Designing a minibinder for a viral NFACT RNA-binding domain

A methionine sits beside an isoleucine on a short helix of our target, an NFACT RNA-binding domain-containing protein from a viral metagenome. The starting design, a 74-residue minibinder, meets this greasy patch with its first and fourth helices, and its tail reaches the nearby loops. All structures and outcomes here are computed, and none has been measured.

Target: MKTEIFIFNNIEYIIYIGQNKNENWDIIDAAEKTDIWFHIENMVSCHVVLKNTNNVKLRDIPRQVIKRCAYLCKINSSMIVKSMPKCDVIYAPISEVVKTDIVGQVSVTNYKKVST

Starting binder: QLSASEIALRYVKYMYRFIKERKRTGSGLSEEEREEDERKLKIQEEILSKGENGKDLAAKFIKKLEKKEEEKFQ

Computed backbone of the complex, before any changes:
């Protein structure tokens, strides 16, 4: 599991990155309901969780922080994903994320999308 | 409208350019990673040299990588 710190407008944002299927579920299990989950759209990828320590609404999280998390999701994923000039990243509060029967796999129905 | 084989050929092009650039900058890779990159470049160059005729080979190459990534992340 990787931990990244991103400082923006004097606020420290803590970001967790799962490097395998077990870690991908571990960071979700350790997350709070308002933390933000990131994943590459329609491709196998690492999972990224942004700690939302101030419990702000998703729309109120700075765009630059969202873009940083999406970038981290892309570059820590497979060679196929990280070599793409651009890809779409989906994100949603952990409260929208549901584990499936397959380790590392989740299902999300309400999400936003950003390109990186 | 692109087929799966045409998409796979695009992915091979992206990976080829990415690995070549990483090799040119020469930083952050172990000897094992560099050797794997050389092996991948050799396969990717063969696929790309065939142009449109390489898309079925590209599809096989990409499918193999996707299975490996599924085992890792899922």
């Amino acid at each position: 599991m990787k931990t990244e710190i991103f400082i923006f407008n004097n606020i420290e944002y803590i970001i967790y990155i799962g490097q395998n299927k077990n870690e991908n579920w571990d960071i979700i299990d350790a997350a709070e309901k308002t933390d933000i989950w990131f994943h590459i759209e329609n491709m196998v990828s690492c999972h990224v969780v942004l700690k939302n320590t101030n419990n702000v609404k998703l729309r109120d999280i700075p765009r630059q922080v969202i873009k940083r998390c999406a970038y981290l999701c892309k570059i820590n994923s497979s060679m196929i994903v990280k070599s793409m000039p651009k890809c779409d990243v989906i994100y949603a509060p952990i409260s929208e994320v549901v584990k499936t029967d397959i380790v590392g796999q989740v299902s999300v129905t309400n999400y936003k999308k950003v390109s990186t | 409208q692109l087929s799966a084989s045409e998409i796979a050929l695009r992915y091979v092009k992206y990976m080829y350019r990415f690995i070549k650039e990483r090799k040119r900058t020469g930083s952050g890779l172990s000897e094992e990673e560099r050797e794997e990159d050389e092996r991948k470049l050799k396969i990717q160059e063969e696929i790309l040299s065939k142009g449109e005729n390489g898309k079925d080979l590209a599809a096989k190459f990409i499918k193999k990588l996707e299975k490996k990534e599924e085992e890792k992340f899922q």

Every swap is in the binder, and each trial is built on and compared with the running best.

Problem: What does Glu71→Asp/Gln74→Asp do to the binder's tail?

Solution: Predicted affinity falls. Glu71 only grazes target Lys21, while Gln74 rests on target Val44. Short, charged aspartate may suit that valine poorly, but the variant has no reliable pose to check.

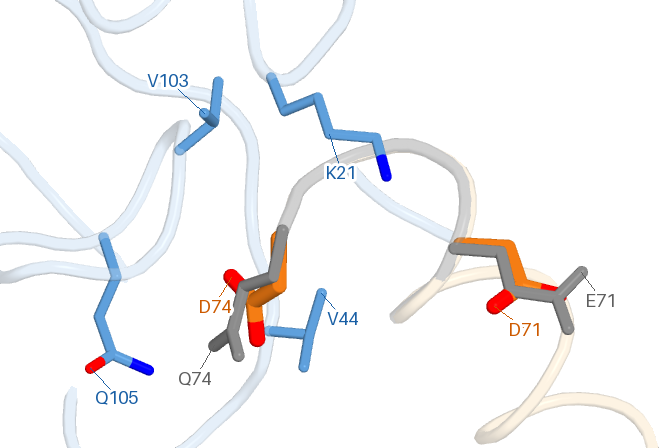
Gln74→Asp/Glu71→Asp near target Lys21 and Val44, with old side chains gray, new ones orange and target residues blue. The close-ups each come from a single predicted structure, whose polar contacts are dashed; some don't hold up in repeat predictions, and the text doesn't count them.

Problem: How does Met15→Leu/Phe73→Val, in helices 1 and 4, fare?

Solution: It ranks far lower, with no dependable pose. Met15 lies against target Met79, Ile80 and Ser83, and Phe73 against target Gln19, Val44, Ser45 and Cys46. Valine probably cannot span the ring's pocket, though either swap could be responsible.

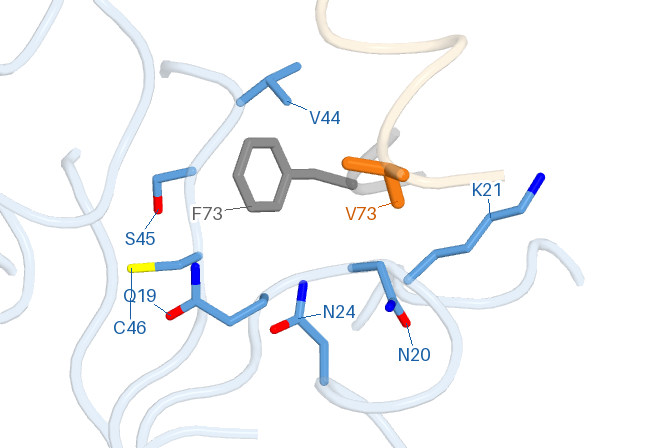
Phe73→Val, laid onto the earlier pose, near target Gln19, Val44, Ser45 and Cys46.

Problem: What about Ile19→Phe/Ile62→Thr, in the same two helices?

Solution: Predicted affinity drops sharply, and the placement becomes uncertain. Ile19 brushes target Met79, and Ile62 leans on target Ile80. A ring may crowd the first contact, or threonine may be too small and polar for the second.

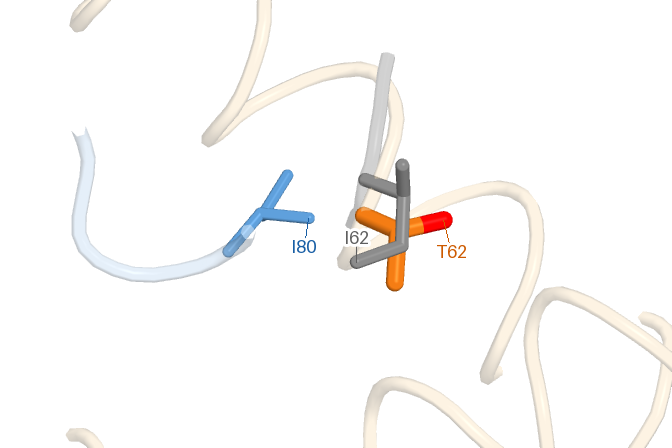
Ile62→Thr beside target Ile80.

Problem: How does helix 1 take Met15→Tyr/Phe18→Glu?

Solution: The variant ranks much lower and finds no convincing pose. Both original side chains cover target Met79 and Ser83. Glutamate could in principle pair with target Lys82, but it gives up the ring's broad nonpolar face.

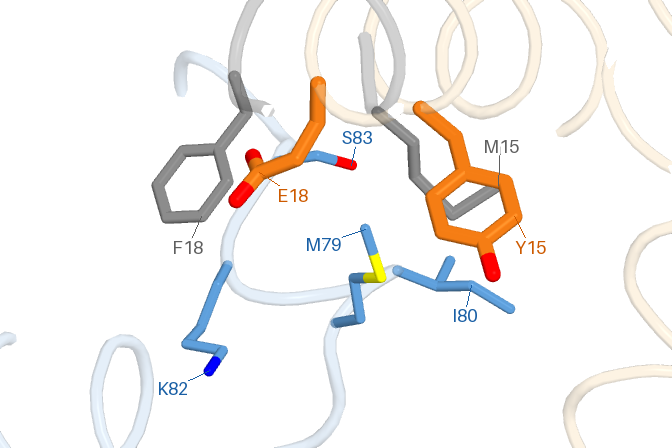
Met15→Tyr/Phe18→Glu near target Met79, Ile80, Lys82 and Ser83.

Problem: What follows from Ile19→Met/Leu65→Ile/Lys72→Ser/Gln74→His?

Solution: Predicted affinity falls steeply, leaving no trustworthy pose. Besides the contacts of Ile19 and Gln74, the swaps involve Leu65, against target Ile80, and Lys72, backbone-bonded to target Lys21. Serine could keep that bond, so the contacts identify no single cause.

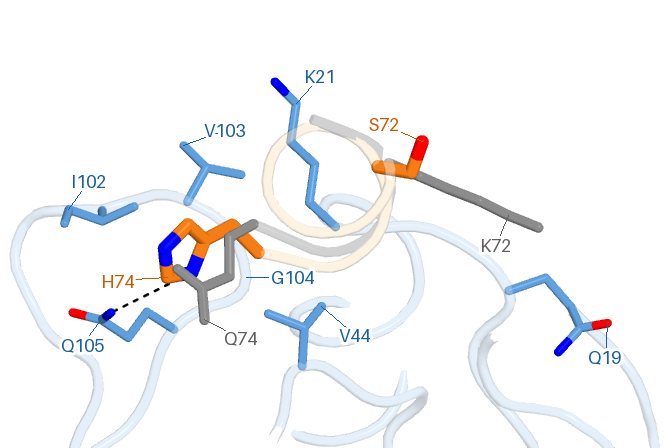
Gln74→His/Lys72→Ser near target Lys21, Val44 and Ile102.

Problem: What does Glu69→Asp/Glu70→Val/Glu71→Ala/Gln74→Asp do at the end of helix 4?

Solution: It ranks far lower, and its position is unresolved. Glu69 lies on target Ser78, while Glu70 and Glu71 make only glancing contact. Aspartate may fall short of that serine, and both it and valine favor helices less than glutamate does.

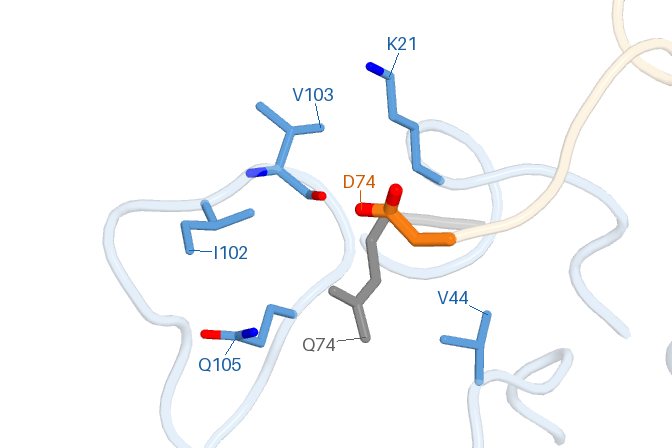
Gln74→Asp near target Lys21, Val44 and Ile102.

Problem: How does Tyr14→His/Phe18→Asn/Glu70→Met/Glu71→Leu compare?

Solution: Predicted affinity is much lower, without a settled pose. Tyr14 covers target Ser83, Met84 and Pro85, next to Phe18's patch. Making both helix 1 side chains smaller and more polar plausibly strips away packing.

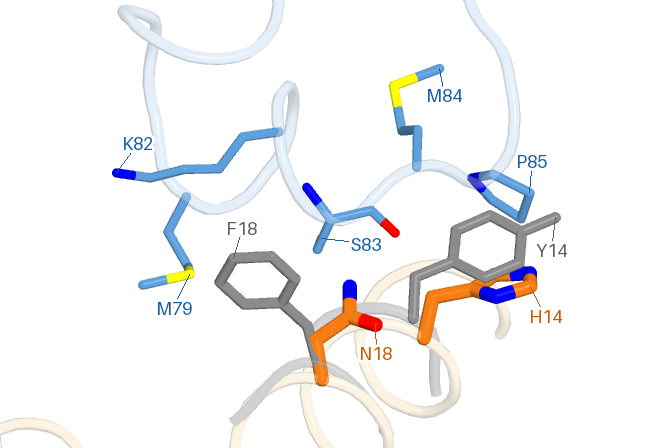
Tyr14→His/Phe18→Asn, laid onto the earlier pose, near target Met79 and Lys82 through Pro85.

Problem: What happens with Tyr11→Arg/Phe18→Pro, both in helix 1?

Solution: The design ranks lower, and no clear pose emerges. Tyr11 touches target Met43 and Ile80. Proline both removes Phe18's ring and lacks the backbone hydrogen a helix needs, making it the likelier cause.

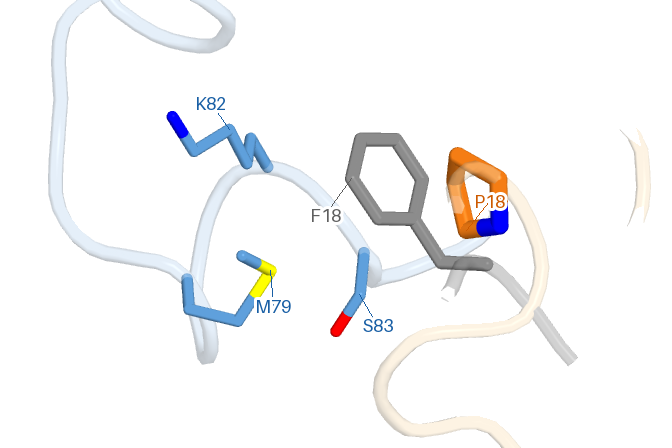
Phe18→Pro, laid onto the earlier pose, near target Met79, Lys82 and Ser83.

Problem: What does Met15→Ile/Glu70→Ala do in helices 1 and 4?

Solution: Predicted affinity rises sharply, giving a new running best. Ile15 keeps target Met79 and Ile80 but releases Ser83, and Ala70 still just grazes target Val44. Phe73 gains target Ser77, while Ile62 loses target Ile80. A stiffer, branched side chain may seat better on the greasy patch, but these modest changes do not explain so large a gain.

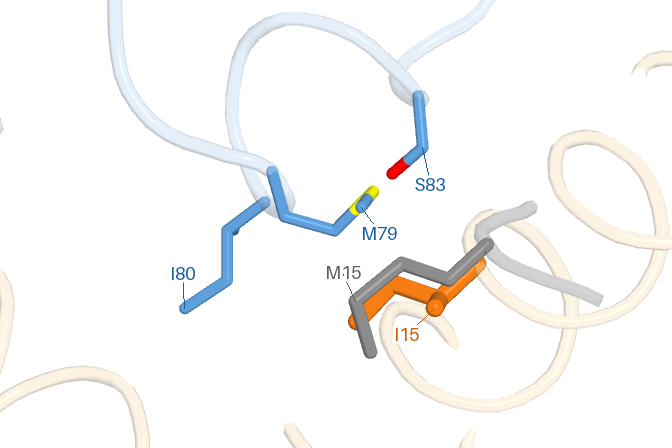
Met15→Ile beside target Met79, Ile80 and Ser83.

Problem: How does Phe18→Glu/Gln74→Asn fare on this background?

Solution: It ranks far lower and cannot be placed with confidence. Gln74 in the running best lies on target Ile102, which shorter asparagine may miss. Glutamate again puts a charge where a ring covered target Met79.

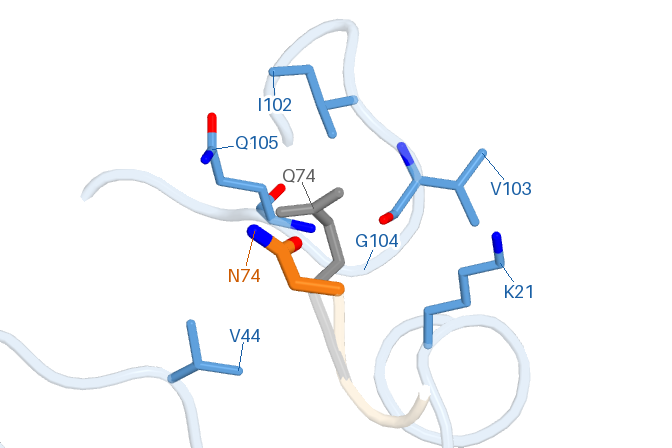
Gln74→Asn near target Val44, Ile102 and Gly104.

Problem: What about Phe18→Met/Glu69→Leu/Ala70→Ser/Gln74→Asp?

Solution: Predicted affinity drops a long way, with no firm pose. Methionine keeps position 18 nonpolar but is not flat like a ring, and leucine offers target Ser78 no polar side chain. With the tail changed too, the causes cannot be separated.

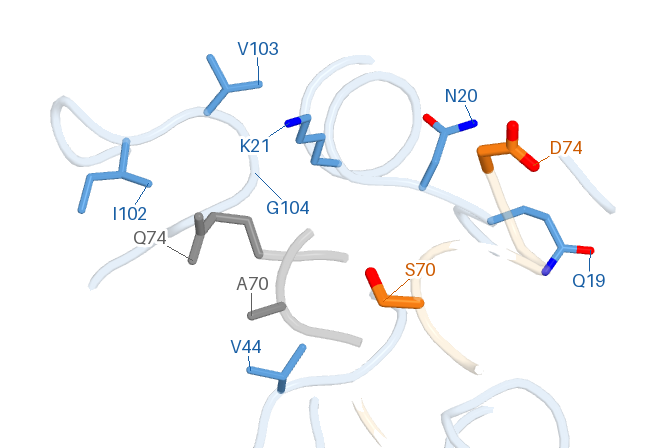
Gln74→Asp/Ala70→Ser, laid onto the earlier pose, near target Val44 and Ile102.

Problem: What does leucine do at both phenylalanines, in Phe18→Leu/Phe73→Leu?

Solution: The variant ranks much lower, and its pose is doubtful. Phe18 spans target Met79, Lys82 and Ser83, while Phe73 fills its loop pocket and makes a backbone hydrogen bond with target Asn24. Greasiness alone seems insufficient at one or both positions.

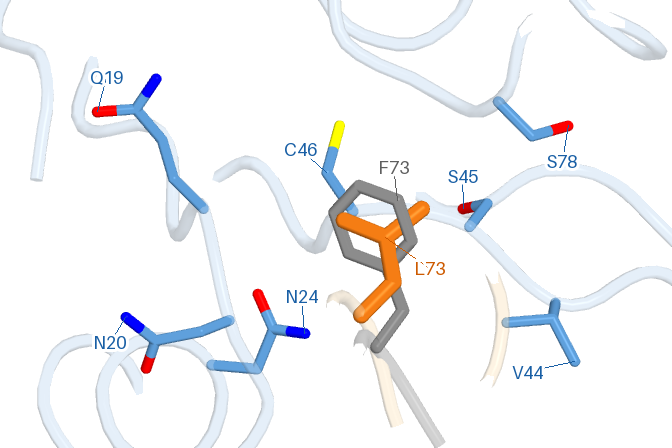
Phe73→Leu near target Gln19, Asn24, Val44 and Cys46.

Problem: What comes of Ser5→Ala/Tyr14→Trp/Gly28→Pro/Lys42→Pro?

Solution: It ranks higher and becomes the running best. Trp14 covers target Ser83, Met84 and Pro85 as tyrosine did, with a larger ring. The other positions make no lasting target contact before or after. Alanine may steady helix 1 and the prolines may stiffen their loops, so the credit stays with the group.

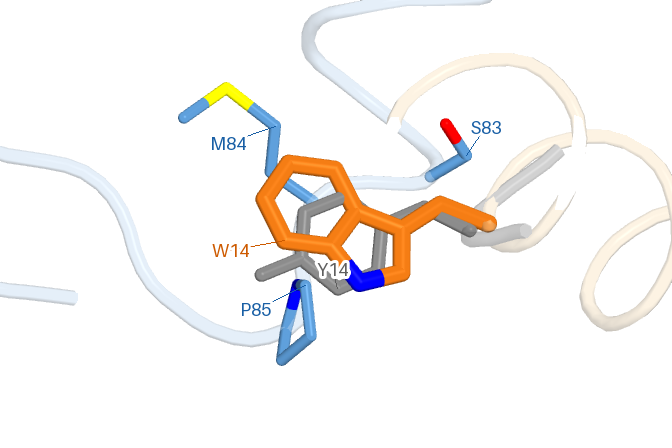
Tyr14→Trp beside target Ser83, Met84 and Pro85.

Problem: How does helix 1 respond to Trp14→Asp/Arg22→Asn?

Solution: Predicted affinity falls heavily, and the pose is no longer reliable. Asparagine removes a positive charge near target Lys82, which ought to ease repulsion. Losing the ring over target Met84 and Pro85 probably outweighs any such relief.

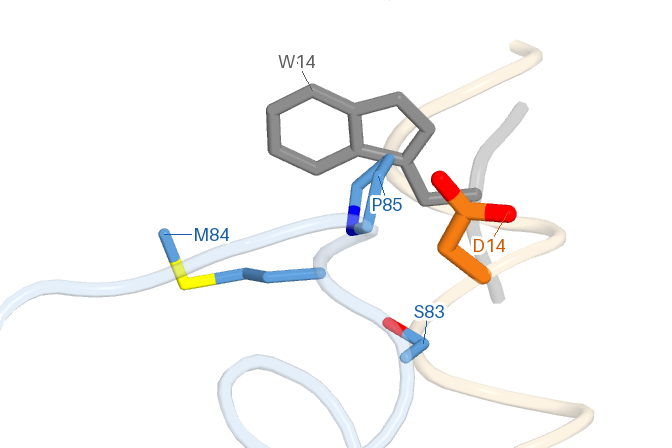
Trp14→Asp, laid onto the earlier pose, near target Ser83, Met84 and Pro85.

Problem: What if a ring leaves helix 1 and another joins helix 4, with Phe18→Asn/Lys72→Tyr?

Solution: This ranks far lower, with no credible placement. Lys72 bonds to target Lys21 through its backbone, which tyrosine could also do. Suspicion falls more on asparagine, a small, polar cover for target Met79.

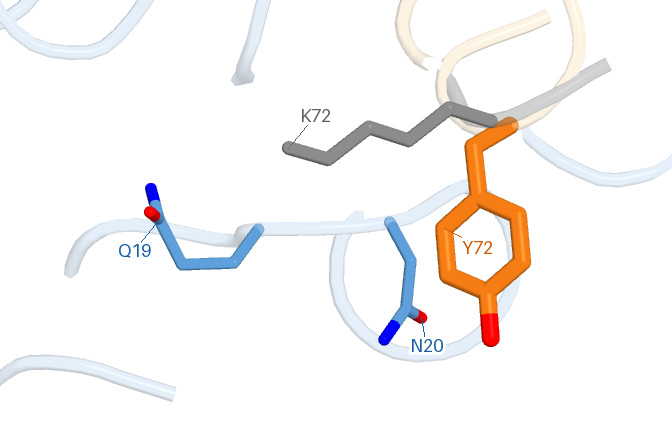
Lys72→Tyr near target Gln19 and Asn20.

Problem: What does Glu36→Thr/Lys40→Leu do in helix 2?

Solution: Predicted affinity rises, and both swaps enter the running best. Thr36 rests on target Met79, where glutamate had no steady contact, while Leu40 gives up lysine's faint touch there. Binder Ile19 and Glu32 also settle on Met79, Glu32 forms a salt bridge with target Lys82, and Arg22 no longer crowds that lysine. The pair appears to let helix 2 close around the methionine.

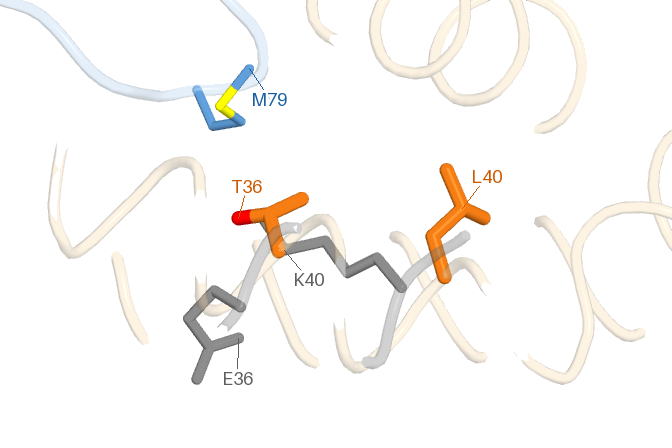
Glu36→Thr/Lys40→Leu near target Met79, with the old binder laid onto the new pose.

Problem: What about Tyr11→Arg/Asp37→Glu, in helices 1 and 2?

Solution: The rank is about level, so the running best stays. Arg11 keeps target Ile80 but loses Met43, and position 37 makes no steady contact either way. Ile15 slips off target Ile80, while Glu32 gains target Ser78 and Glu69 bonds to Ile80's backbone. These changes may cancel, and arginine's acceptability here suggests proline drove the fall in trial 8.

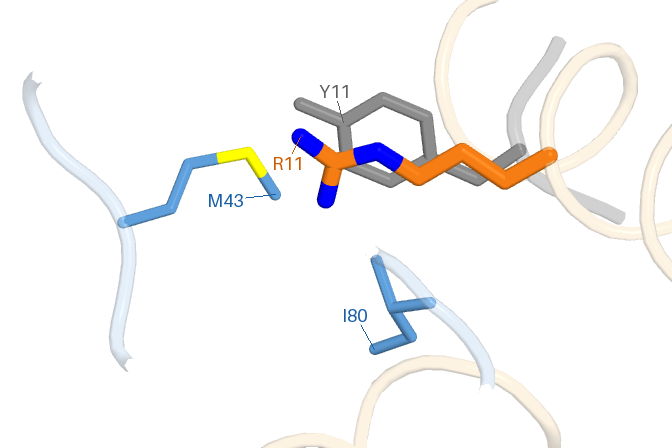
Tyr11→Arg beside target Met43 and Ile80.

The overall best comes from trial 16 and also carries the swaps of trials 9 and 13. It ranks far higher than the start, with a confidently predicted interface.

Final binder: QLSAAEIALRYVKWIYRFIKERKRTGSPLSEEERETDERLLPIQEEILSKGENGKDLAAKFIKKLEKKEAEKFQ

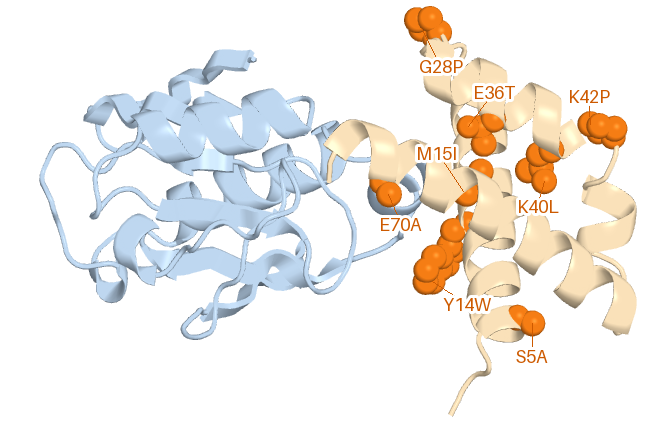
The final complex, with the target pale blue, the binder pale orange and side chains that differ from the start as orange spheres.

The predictions favor enclosing target Met79 and Ile80 in mostly nonpolar side chains: binder Ile15, Phe18, Ile19 and Thr36 around the methionine, and Tyr11, Ile15, Ile62 and Leu65 around the isoleucine. Position 11 can also take arginine. Broad rings suit positions 14, over target Met84 and Pro85, and 73, in the pocket by target Val44 and Cys46.

Polar contacts complete the modelled site. Binder Glu32 and Glu33 pair with target Lys82, Glu69 hydrogen-bonds to target Ser78, and the backbones of Lys72 and Gln74 bond to target Lys21 and Gly104. The predictions argue against smaller side chains at 14, 18 and 73, proline within helix 1, and shortening Gln74, although each of these was tried only alongside other swaps.